Fitting an antibody to the surface of Pcc1

One arginine stood out on the target, the KEOPS complex subunit Pcc1 from Natrialbaceae. It projected from a strand near an aspartate-rich helix, and the starting antibody Fv met it with both an aromatic ring and an opposite charge. Nobody measured binding here; every structure and outcome was a computed prediction.

Target sequence: MATIERRIDLRSDLGHDVPSEVPSEATLEVEYGDGTRRTVTIEHGQDEWILEFEDGRCVDRDPPTRPLPGWIDDALDLVSGELR

Starting antibody: VH: QVQLVQSGAEVKKPGSSVKVSCKASGGTSRSLKINWVRQAPGQGLEWMGGIIILWGTANYAQKFQGRVTITADKSTSTAYMELSSLRSEDTAVYYCARSKYFVELDGYFMDVWGQGTTVTVSS VL: QSVLTQPPSASGTPGQRVTISCSGSSSNIGNAWVNWYQQLPGTAPKLLIYDNNKRASGVPDRFSGSKSGTSASLAISGLQSEDEADYYCAASPSIFTPTVFGGGIKLTVL

In silico complex, binder last:
């Protein structure tokens, strides 16, 4: 079971204005499953999102709440190579 | 809102090279996935390659492998495309375009395009 | 890329419905987001349809897309003179796979 971790800074890497009371850093973990299955776990402060991918498409999310923060799209683009 | 501004038109001789720039501004300019797409006169769109600006890793269409080099400068949010050993058939408009995965839309597409850079190759 | 096939041209008159086709294979259209781009003369392409049949923001509902098997279609109902443009299908099987464009089709409004 292969896993890759990336740490990104929402300000310097993504260009987001982050309020002073929240961390500017987020962690992305990509776990490789069978075939094209990938699990992306995103952590930022007290928040956690688990996104399931099949064939490069998001097929499930936990929590199921919509919309996700806009910066998550940018973070996913940064790890797009890992979602192969 | 992200905007892409390209360098100006170029006139080149066969055998030389050209380097076109694409500067991103606004929005999340450092995380951009930039594609290079060219269009010869009267012809269709042709994907050449792409790069993620922050990481600097590029990928290329097989047709252009060995002749095209795509680079980025993350401090200026600028991508570059250099095409070497130019021939007359390389005369085209060269576009840069941001592609982005929009998880809420379940969509992946080129949503922002530069204005295009005309490269003319003639002797 | 030439793996996506579009007819070179199509025409219609104002008010008509025109359908523009795009043919591919199981390795591209069959397992991909199919996008459609409109290119007005002298301008950069603009996204029209994404994910096979979803309209981009600001695109009138007379534009519609569909996908069946390894083929995709763009339909324009109530054709207007400003719809005269080049139209490109594009296939993106995944966020990490290179995008493949069709050869484009010139739509003339008579």
């Amino acid at each position: 079971m292969a896993t890759i971790e990336r740490r990104i800074d929402l300000r310097s890497d993504l260009g987001h204005d982050v309020p002073s009371e929240v961390p500017s850093e987020a962690t992305l973990e990509v776990e490789y499953g069978d075939g094209t299955r990938r699990t992306v776990t995103i952590e930022h402060g007290q928040d956690e999102w688990i996104l399931e991918f099949e064939d490069g498409r998001c097929v499930d999310r936990d929590p199921p709440t919509r919309p996700l923060p806009g910066w998550i799209d940018d973070a996913l683009d940064l790890v797009s190579g890992e979602l192969r | 809102q992200v905007q892409l501004v390209q360098s100006g038109a170029e006139v080149k001789k066969p055998g030389s090279s050209v380097k076109v720039s694409c500067k991103a501004s606004g929005g999340t300019s450092r995380s951009l996935k930039i594609n290079w797409v060219r269009q010869a006169p009267g012809q269709g769109l042709e994907w050449m390659g792409g790069i993620i600006i922050l990481w600097g890793t590029a990928n290329y269409a097989q047709k252009f492998q060995g002749r095209v080099t795509i680079t980025a400068d993350k401090s200026t949010s600028t991508a570059y495309m250099e095409l070497s050993s130019l021939r007359s058939e390389d005369t085209a408009v060269y576009y840069c375009a941001r592609s982005k995965y929009f998880v809420e839309l379940d969509g992946y597409f080129m949503d922002v395009w530069g204005q295009g850079t005309t490269v003319t190759v003639s002797s | 890329q030439s793996v996506l096939t579009q007819p070179p041209s199509a025409s219609g008159t104002p008010g008509q419905r025109v359908t523009i086709s795009c043919s591919g294979s199981s390795s591209n259209i069959g397992n991909a987001w199919v996008n459609w781009y409109q290119q007005l003369p002298g301008t950069a392409p603009k996204l029209l349809i994404y994910d096979n049949n979803k309209r981009a923001s600001g695109v009138p509902d007379r534009f519609s897309g569909s996908k069946s098997g390894t083929s995709a279609s763009l339909a324009i109902s109530g054709l207007q003179s400003e719809d005269e443009a080049d139209y490109y299908c594009a296939a993106s099987p995944s966020i990490f796979t290179p995008t493949v464009f069709g050869g484009g089709i010139k739509l003339t409004v008579l």

That arginine was target R57, contacted by light-chain W33 and D51. The heavy-chain loops covered the target helix from D73 to S80 and reached across to target R61 and R66. Numbering runs sequentially along each chain, without an antibody scheme. Each step altered the best design so far, the incumbent, and was judged against it.

Step 1. Heavy-chain T28→V was paired with heavy-chain K100→R. T28, in CDR-H1, had rested against target L14, while K100, in CDR-H3, formed a salt bridge with target D74. With both replacements present, the antibody's hold was predicted to loosen greatly. No reliable pose emerged. Arginine keeps the charge but changes its reach and shape, which may have mattered, although the two effects could not be separated.

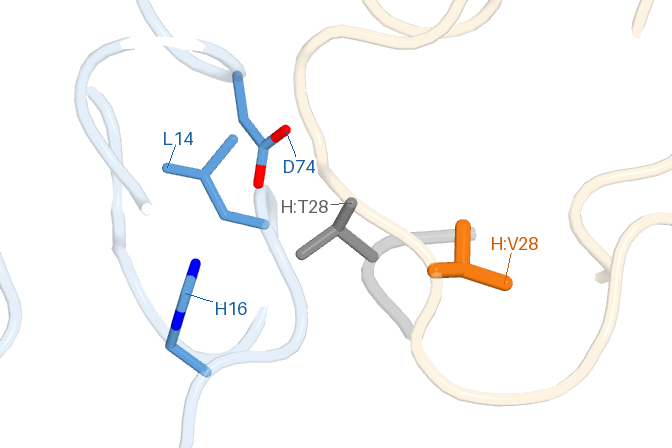
Heavy-chain T28→V on the earlier pose, with the old side chain gray, the new one orange, and target L14, H16 and D74 blue. The close-ups each come from a single predicted structure, whose polar contacts are dashed; only those that persist from model to model count as bonds in the text.

Step 2. Heavy-chain T28→N came with heavy-chain Y101→D. T28 had touched target L14, while Y101 lay against target F53 and L76 and hydrogen-bonded to D77 and the backbone of C58. In models of the complex, this variant bound far less favorably than the incumbent. Its placement was uncertain, but trading a ring for a negative charge beside an acidic helix was a plausible cause.

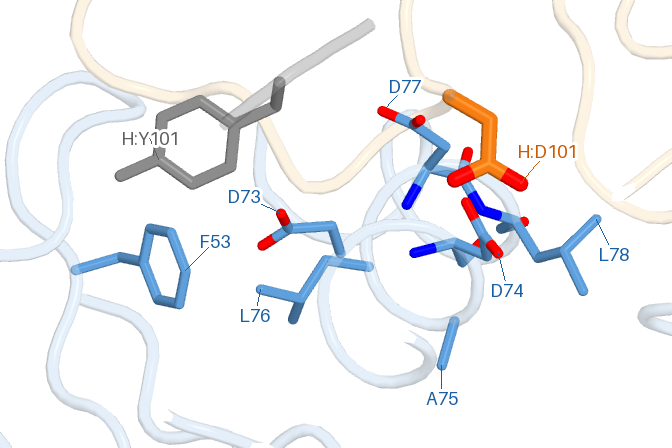
Heavy-chain Y101→D overlaid on the earlier pose, near target F53, L76 and D77.

Step 3. The antibody was altered by heavy-chain S31→R and I52→M. S31 had leaned on target L78, and I52, in CDR-H2, only grazed target D77, L78 and S80. The predicted grip became much looser. The new contacts could not be established, though either longer side chain might have crowded the helix.

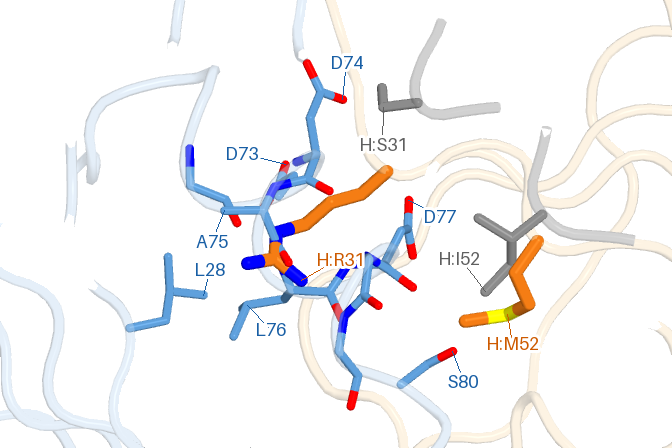
Heavy-chain S31→R and I52→M on the earlier pose, beside target D74, D77, L78 and S80.

Step 4. Light-chain I95→S changed a CDR-L3 residue that sat against target S80 and L83. It left the antibody a weaker predicted binder. With no dependable pose, one could only infer that serine was too small to supply the packing available here.

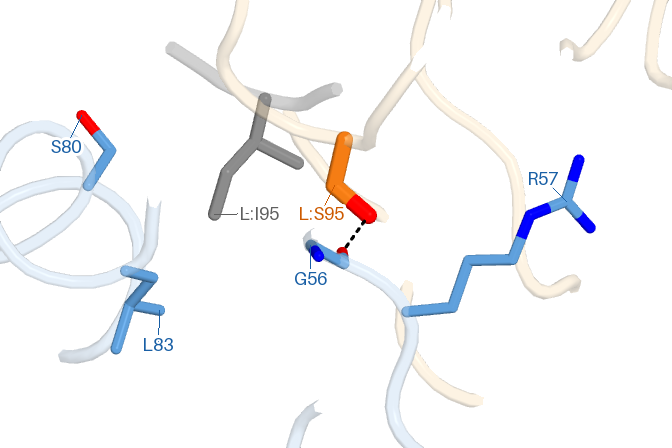
Light-chain I95→S with target G56, R57, S80 and L83.

Step 5. Heavy-chain S31→N was combined with heavy-chain V103→Y. S31 had touched target L78, while V103 nestled against target L68 and D73 and hydrogen-bonded to D73 through its own backbone. After these replacements, the antibody was expected to hold on far more loosely than the incumbent. The geometry was unresolved, but both added bulk where there may have been little room.

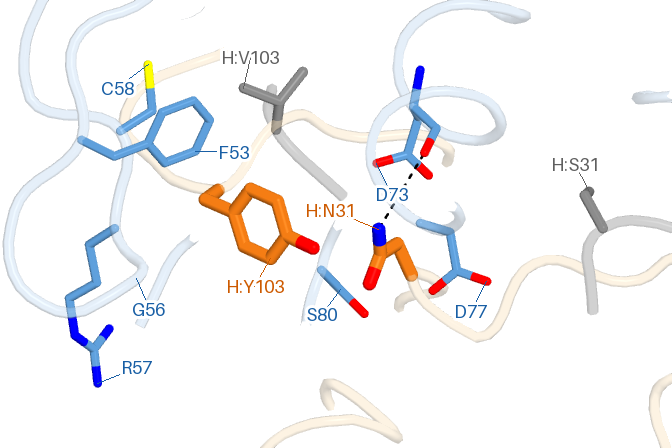
Heavy-chain V103→Y and S31→N with target F53, R57, C58, D73 and D77.

Step 6. The heavy-chain replacements G27→A, R30→S, K33→F and Y101→T arrived together. G27 had no lasting contact, R30 hydrogen-bonded to the backbone of target S12, K33 to target S80, and Y101 spanned the target's strands and helix. With all four present, the computed hold loosened sharply. No trustworthy pose showed why. Losing the tyrosine ring was again a candidate, as were the lost hydrogen-bonding groups.

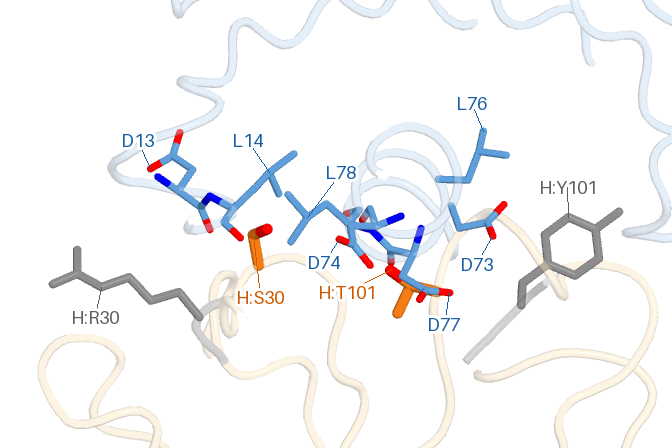
Heavy-chain Y101→T and R30→S on the earlier pose, near target D13, L14, L76 and D77.

Step 7. Heavy-chain K100→G removed the side chain that paired with target D74. In the modelled complex, the variant bound much less favorably than the incumbent. It could not be placed with confidence, but this time the effect belonged to one position. The acidic helix probably needed the positive charge, and glycine may also have made CDR-H3 floppier.

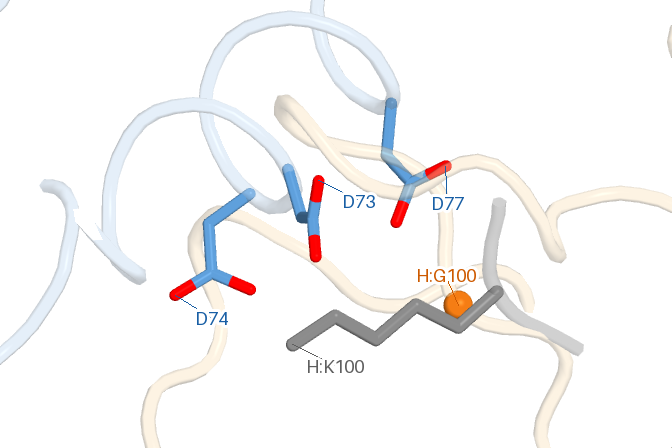
Heavy-chain K100→G on the earlier pose, facing target D73, D74 and D77.

Step 8. The antibody received heavy-chain K33→N and I52→V, plus light-chain A32→G and T99→W. K33 had hydrogen-bonded to target S80, I52 brushed the helix, A32 brushed target R57, and T99 had no regular partner. The predicted grip tightened, and this variant became the incumbent, carrying all four forward. Heavy-chain N33 just reached target D77, and the other three made no persistent contact. Light-chain I95 shifted from target S80 and L83 to G56, while light-chain F96 picked up target S80. The loops may have settled differently, but the contacts singled out no replacement.

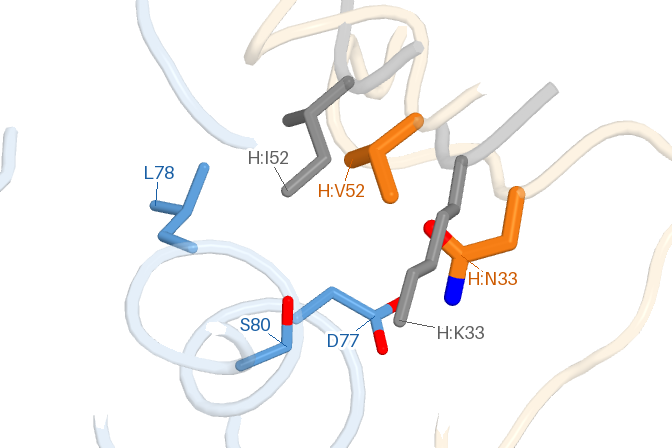
Heavy-chain I52→V and K33→N with target D77, L78 and S80.

Step 9. Light-chain W33→H and I95→N changed residues lying against target R57 and G56, respectively. They left the antibody a stronger predicted binder, and both joined the incumbent. Each kept its packing and added a hydrogen bond, H33 to target R57 and N95 to the backbone of target G56. Heavy-chain S31 gained contact with target D74 and heavy-chain V52 with target L78, although heavy-chain V103 lost its packing against target D73. Polar groups that could still pack seemed to suit this patch, with the credit belonging to the pair.

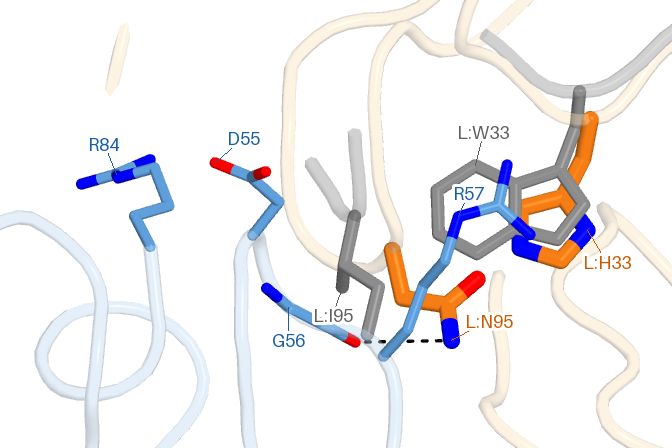
Light-chain I95→N and W33→H with target D55, G56, R57 and R84.

Step 10. Heavy-chain K100→Y replaced a lysine that now formed salt bridges with both target D74 and D77. Afterward, the antibody was predicted to hold on far more loosely than the incumbent. No clear pose resulted. Like glycine, tyrosine offers the aspartates no positive charge, which was the simplest shared explanation.

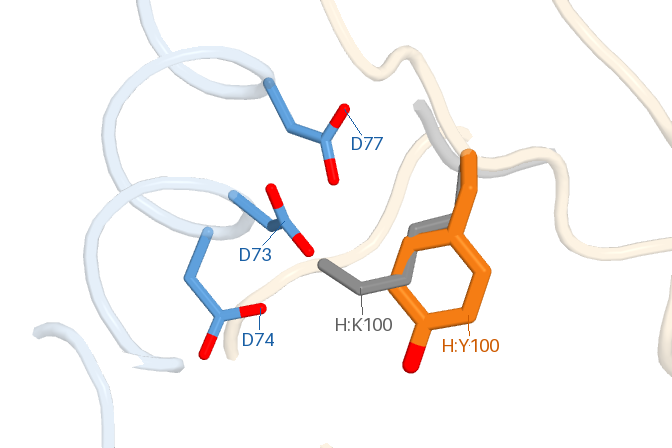
Heavy-chain K100→Y overlaid on the earlier pose, beside target D73, D74 and D77.

Step 11. Heavy-chain N33→L changed a residue that only skimmed target D77 and S80. With leucine there, the modelled hold slackened greatly. The pose was uncertain, and such faint contacts hardly explained so large an effect. A nonpolar side chain may have been poorly suited to these polar neighbors.

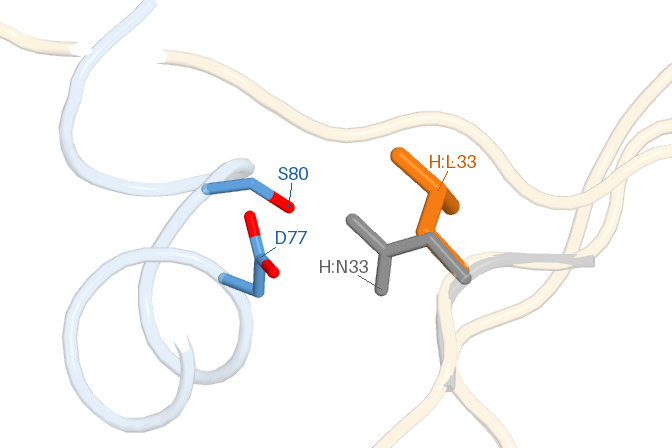
Heavy-chain N33→L on the earlier pose, near target D77 and S80.

Step 12. Heavy-chain S31→K replaced a serine that fitted against target D74 and L78 and hydrogen-bonded to the D74 backbone. In the computed complex, this variant bound far less favorably than the incumbent. Its contacts remained unknown. Arginine and asparagine had also appeared here in poor variants, suggesting that space mattered more than attraction to the nearby acids.

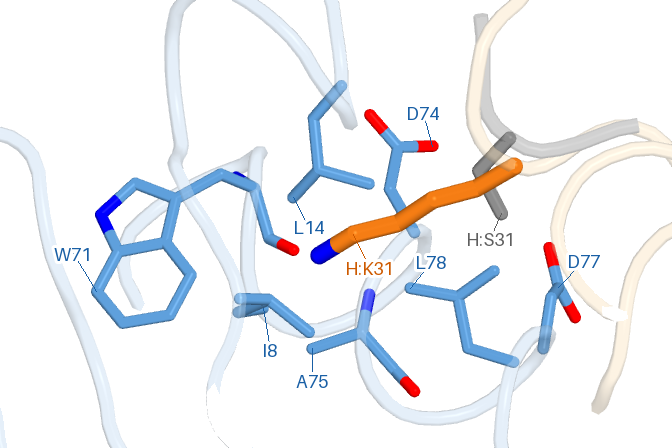
Heavy-chain S31→K on the earlier pose, among target I8, L14, D74 and L78.

Step 13. CDR-L3 was altered by light-chain F96→K and T97→E. F96 had contacted target F53, G56, S80 and L83, and T97 lay against target R84. The predicted grip weakened greatly. Neither new residue engaged the target consistently. Across the interface, heavy-chain S29 and S31 lost hydrogen bonds to target D74, and heavy-chain R30 lost one to target L14, though S31 found the backbone of target D13. One or both new charges may have shifted how the antibody sat.

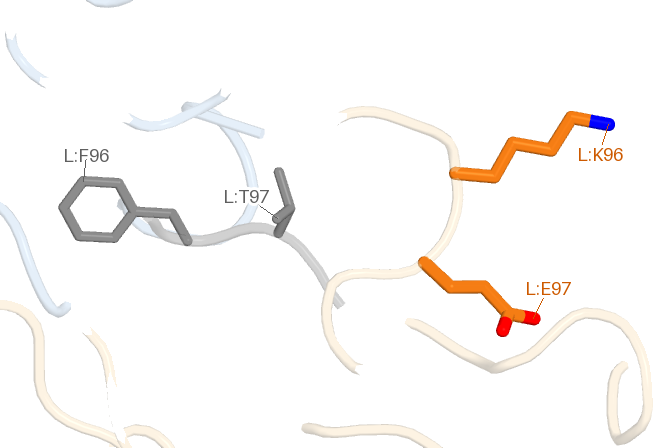
Light-chain F96→K and T97→E, with the old antibody laid onto the new pose and no target residue near enough to draw.

Step 14. Heavy-chain S29→L, K100→R and E104→F were joined by light-chain H33→W. S29 had hydrogen-bonded to target D74, K100 paired with target D74 and D77, E104 paired with target R61 and R66, and H33 hydrogen-bonded to target R57. The set left the antibody a much weaker predicted binder. No convincing pose emerged, and with so many polar contacts at risk, no single cause could be assigned.

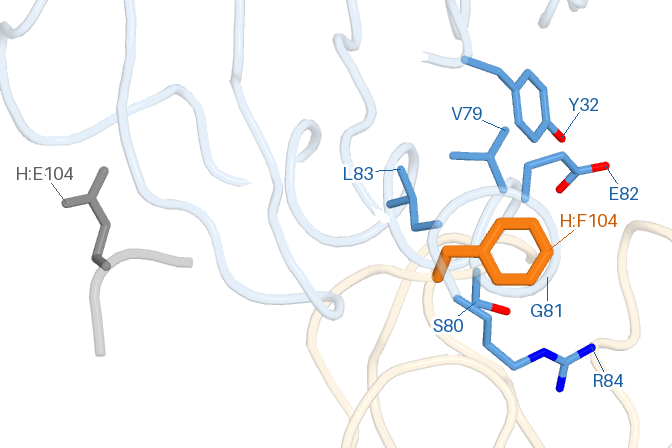
Heavy-chain E104→F on the earlier pose, with target Y32, S80, L83 and R84.

Step 15. Heavy-chain E104→N was made alone. Besides bridging target R61 and R66, the glutamate had touched target P67 and hydrogen-bonded to the backbone of target L68. After the replacement, the antibody was expected to hold on much more loosely than the incumbent. N104 still hydrogen-bonded to R61 and L68, but both salt bridges vanished, and heavy-chain W55 lost contact with target R6 and I8. A shorter, neutral side chain apparently could not stand in for the charge.

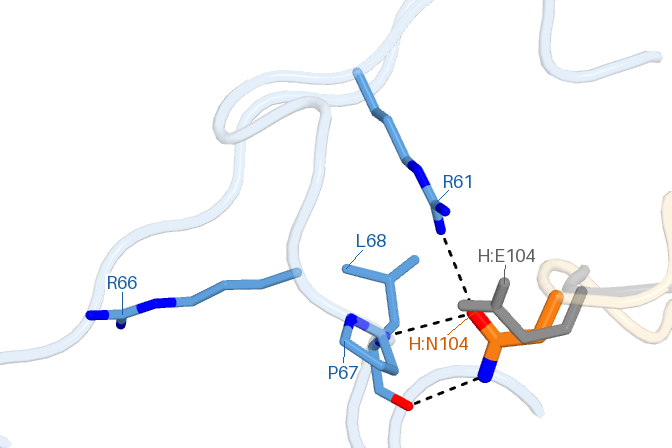
Heavy-chain E104→N with target R61, R66, P67 and L68.

Step 16. Light-chain F96→S removed the ring that rested against target F53, G56, S80 and L83. With serine present, the hold was predicted to tighten, and the variant became the incumbent. S96 itself had no stable target contact. Heavy-chain Y101 moved its packing from target L76 to R57 and C58, and heavy-chain V103 from target C58 to D73. The gain was perhaps indirect, with a small, neutral residue letting CDR-H3 resettle. Losing the ring was therefore unlikely to explain step 13 by itself.

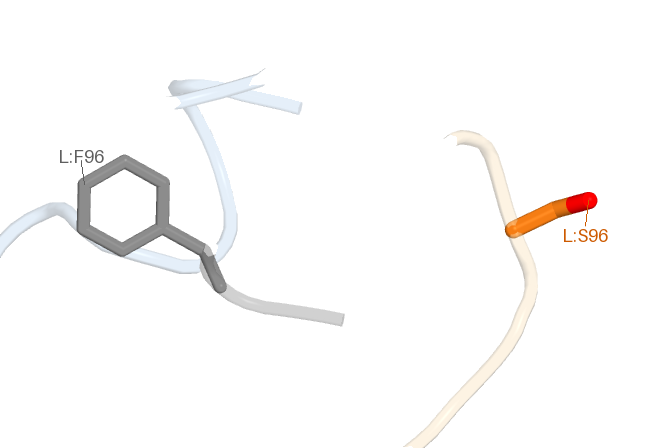
Light-chain F96→S, with the old antibody laid onto the new pose and no target residue within drawing range.

The step 16 variant was the best overall, with a confidently modelled interface and far better predicted binding than the start. It carried heavy-chain K33→N and I52→V, and light-chain A32→G, W33→H, I95→N, F96→S and T99→W.

Final antibody: VH: QVQLVQSGAEVKKPGSSVKVSCKASGGTSRSLNINWVRQAPGQGLEWMGGIVILWGTANYAQKFQGRVTITADKSTSTAYMELSSLRSEDTAVYYCARSKYFVELDGYFMDVWGQGTTVTVSS VL: QSVLTQPPSASGTPGQRVTISCSGSSSNIGNGHVNWYQQLPGTAPKLLIYDNNKRASGVPDRFSGSKSGTSASLAISGLQSEDEADYYCAASPSNSTPWVFGGGIKLTVL

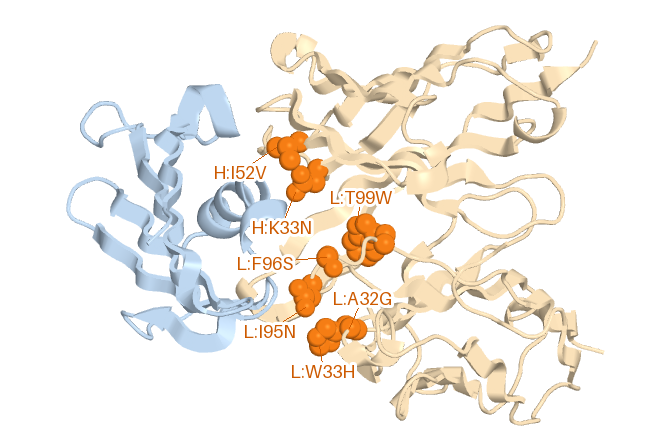
The whole final complex, with the target pale blue, the antibody pale orange, and side chains that differ from the start as orange spheres.

Above all, the predictions favored matching charges in CDR-H3: heavy-chain K100 against target D74 and D77, and heavy-chain E104 against target R61 and R66. Single replacements supported both. Between them, aromatic heavy-chain Y101 covered target F53, R57 and C58, and compact heavy-chain V103 met target D73, though these were changed only in combinations. Around target L78, the favored arrangement was a small heavy-chain S31 with hydrophobic heavy-chain V52, L54 and W55, the last two never varied. Polar heavy-chain N33 hydrogen-bonded to the backbone of target D77.

On the light-chain side, the predictions favored H33 and the unchanged D51 around target R57, polar S94 and N95 beside target D55, and a small, neutral residue at position 96. They argued against neutralizing heavy-chain K100 or E104, enlarging heavy-chain S31, making heavy-chain N33 hydrophobic, or placing lysine and glutamate together at light-chain positions 96 and 97.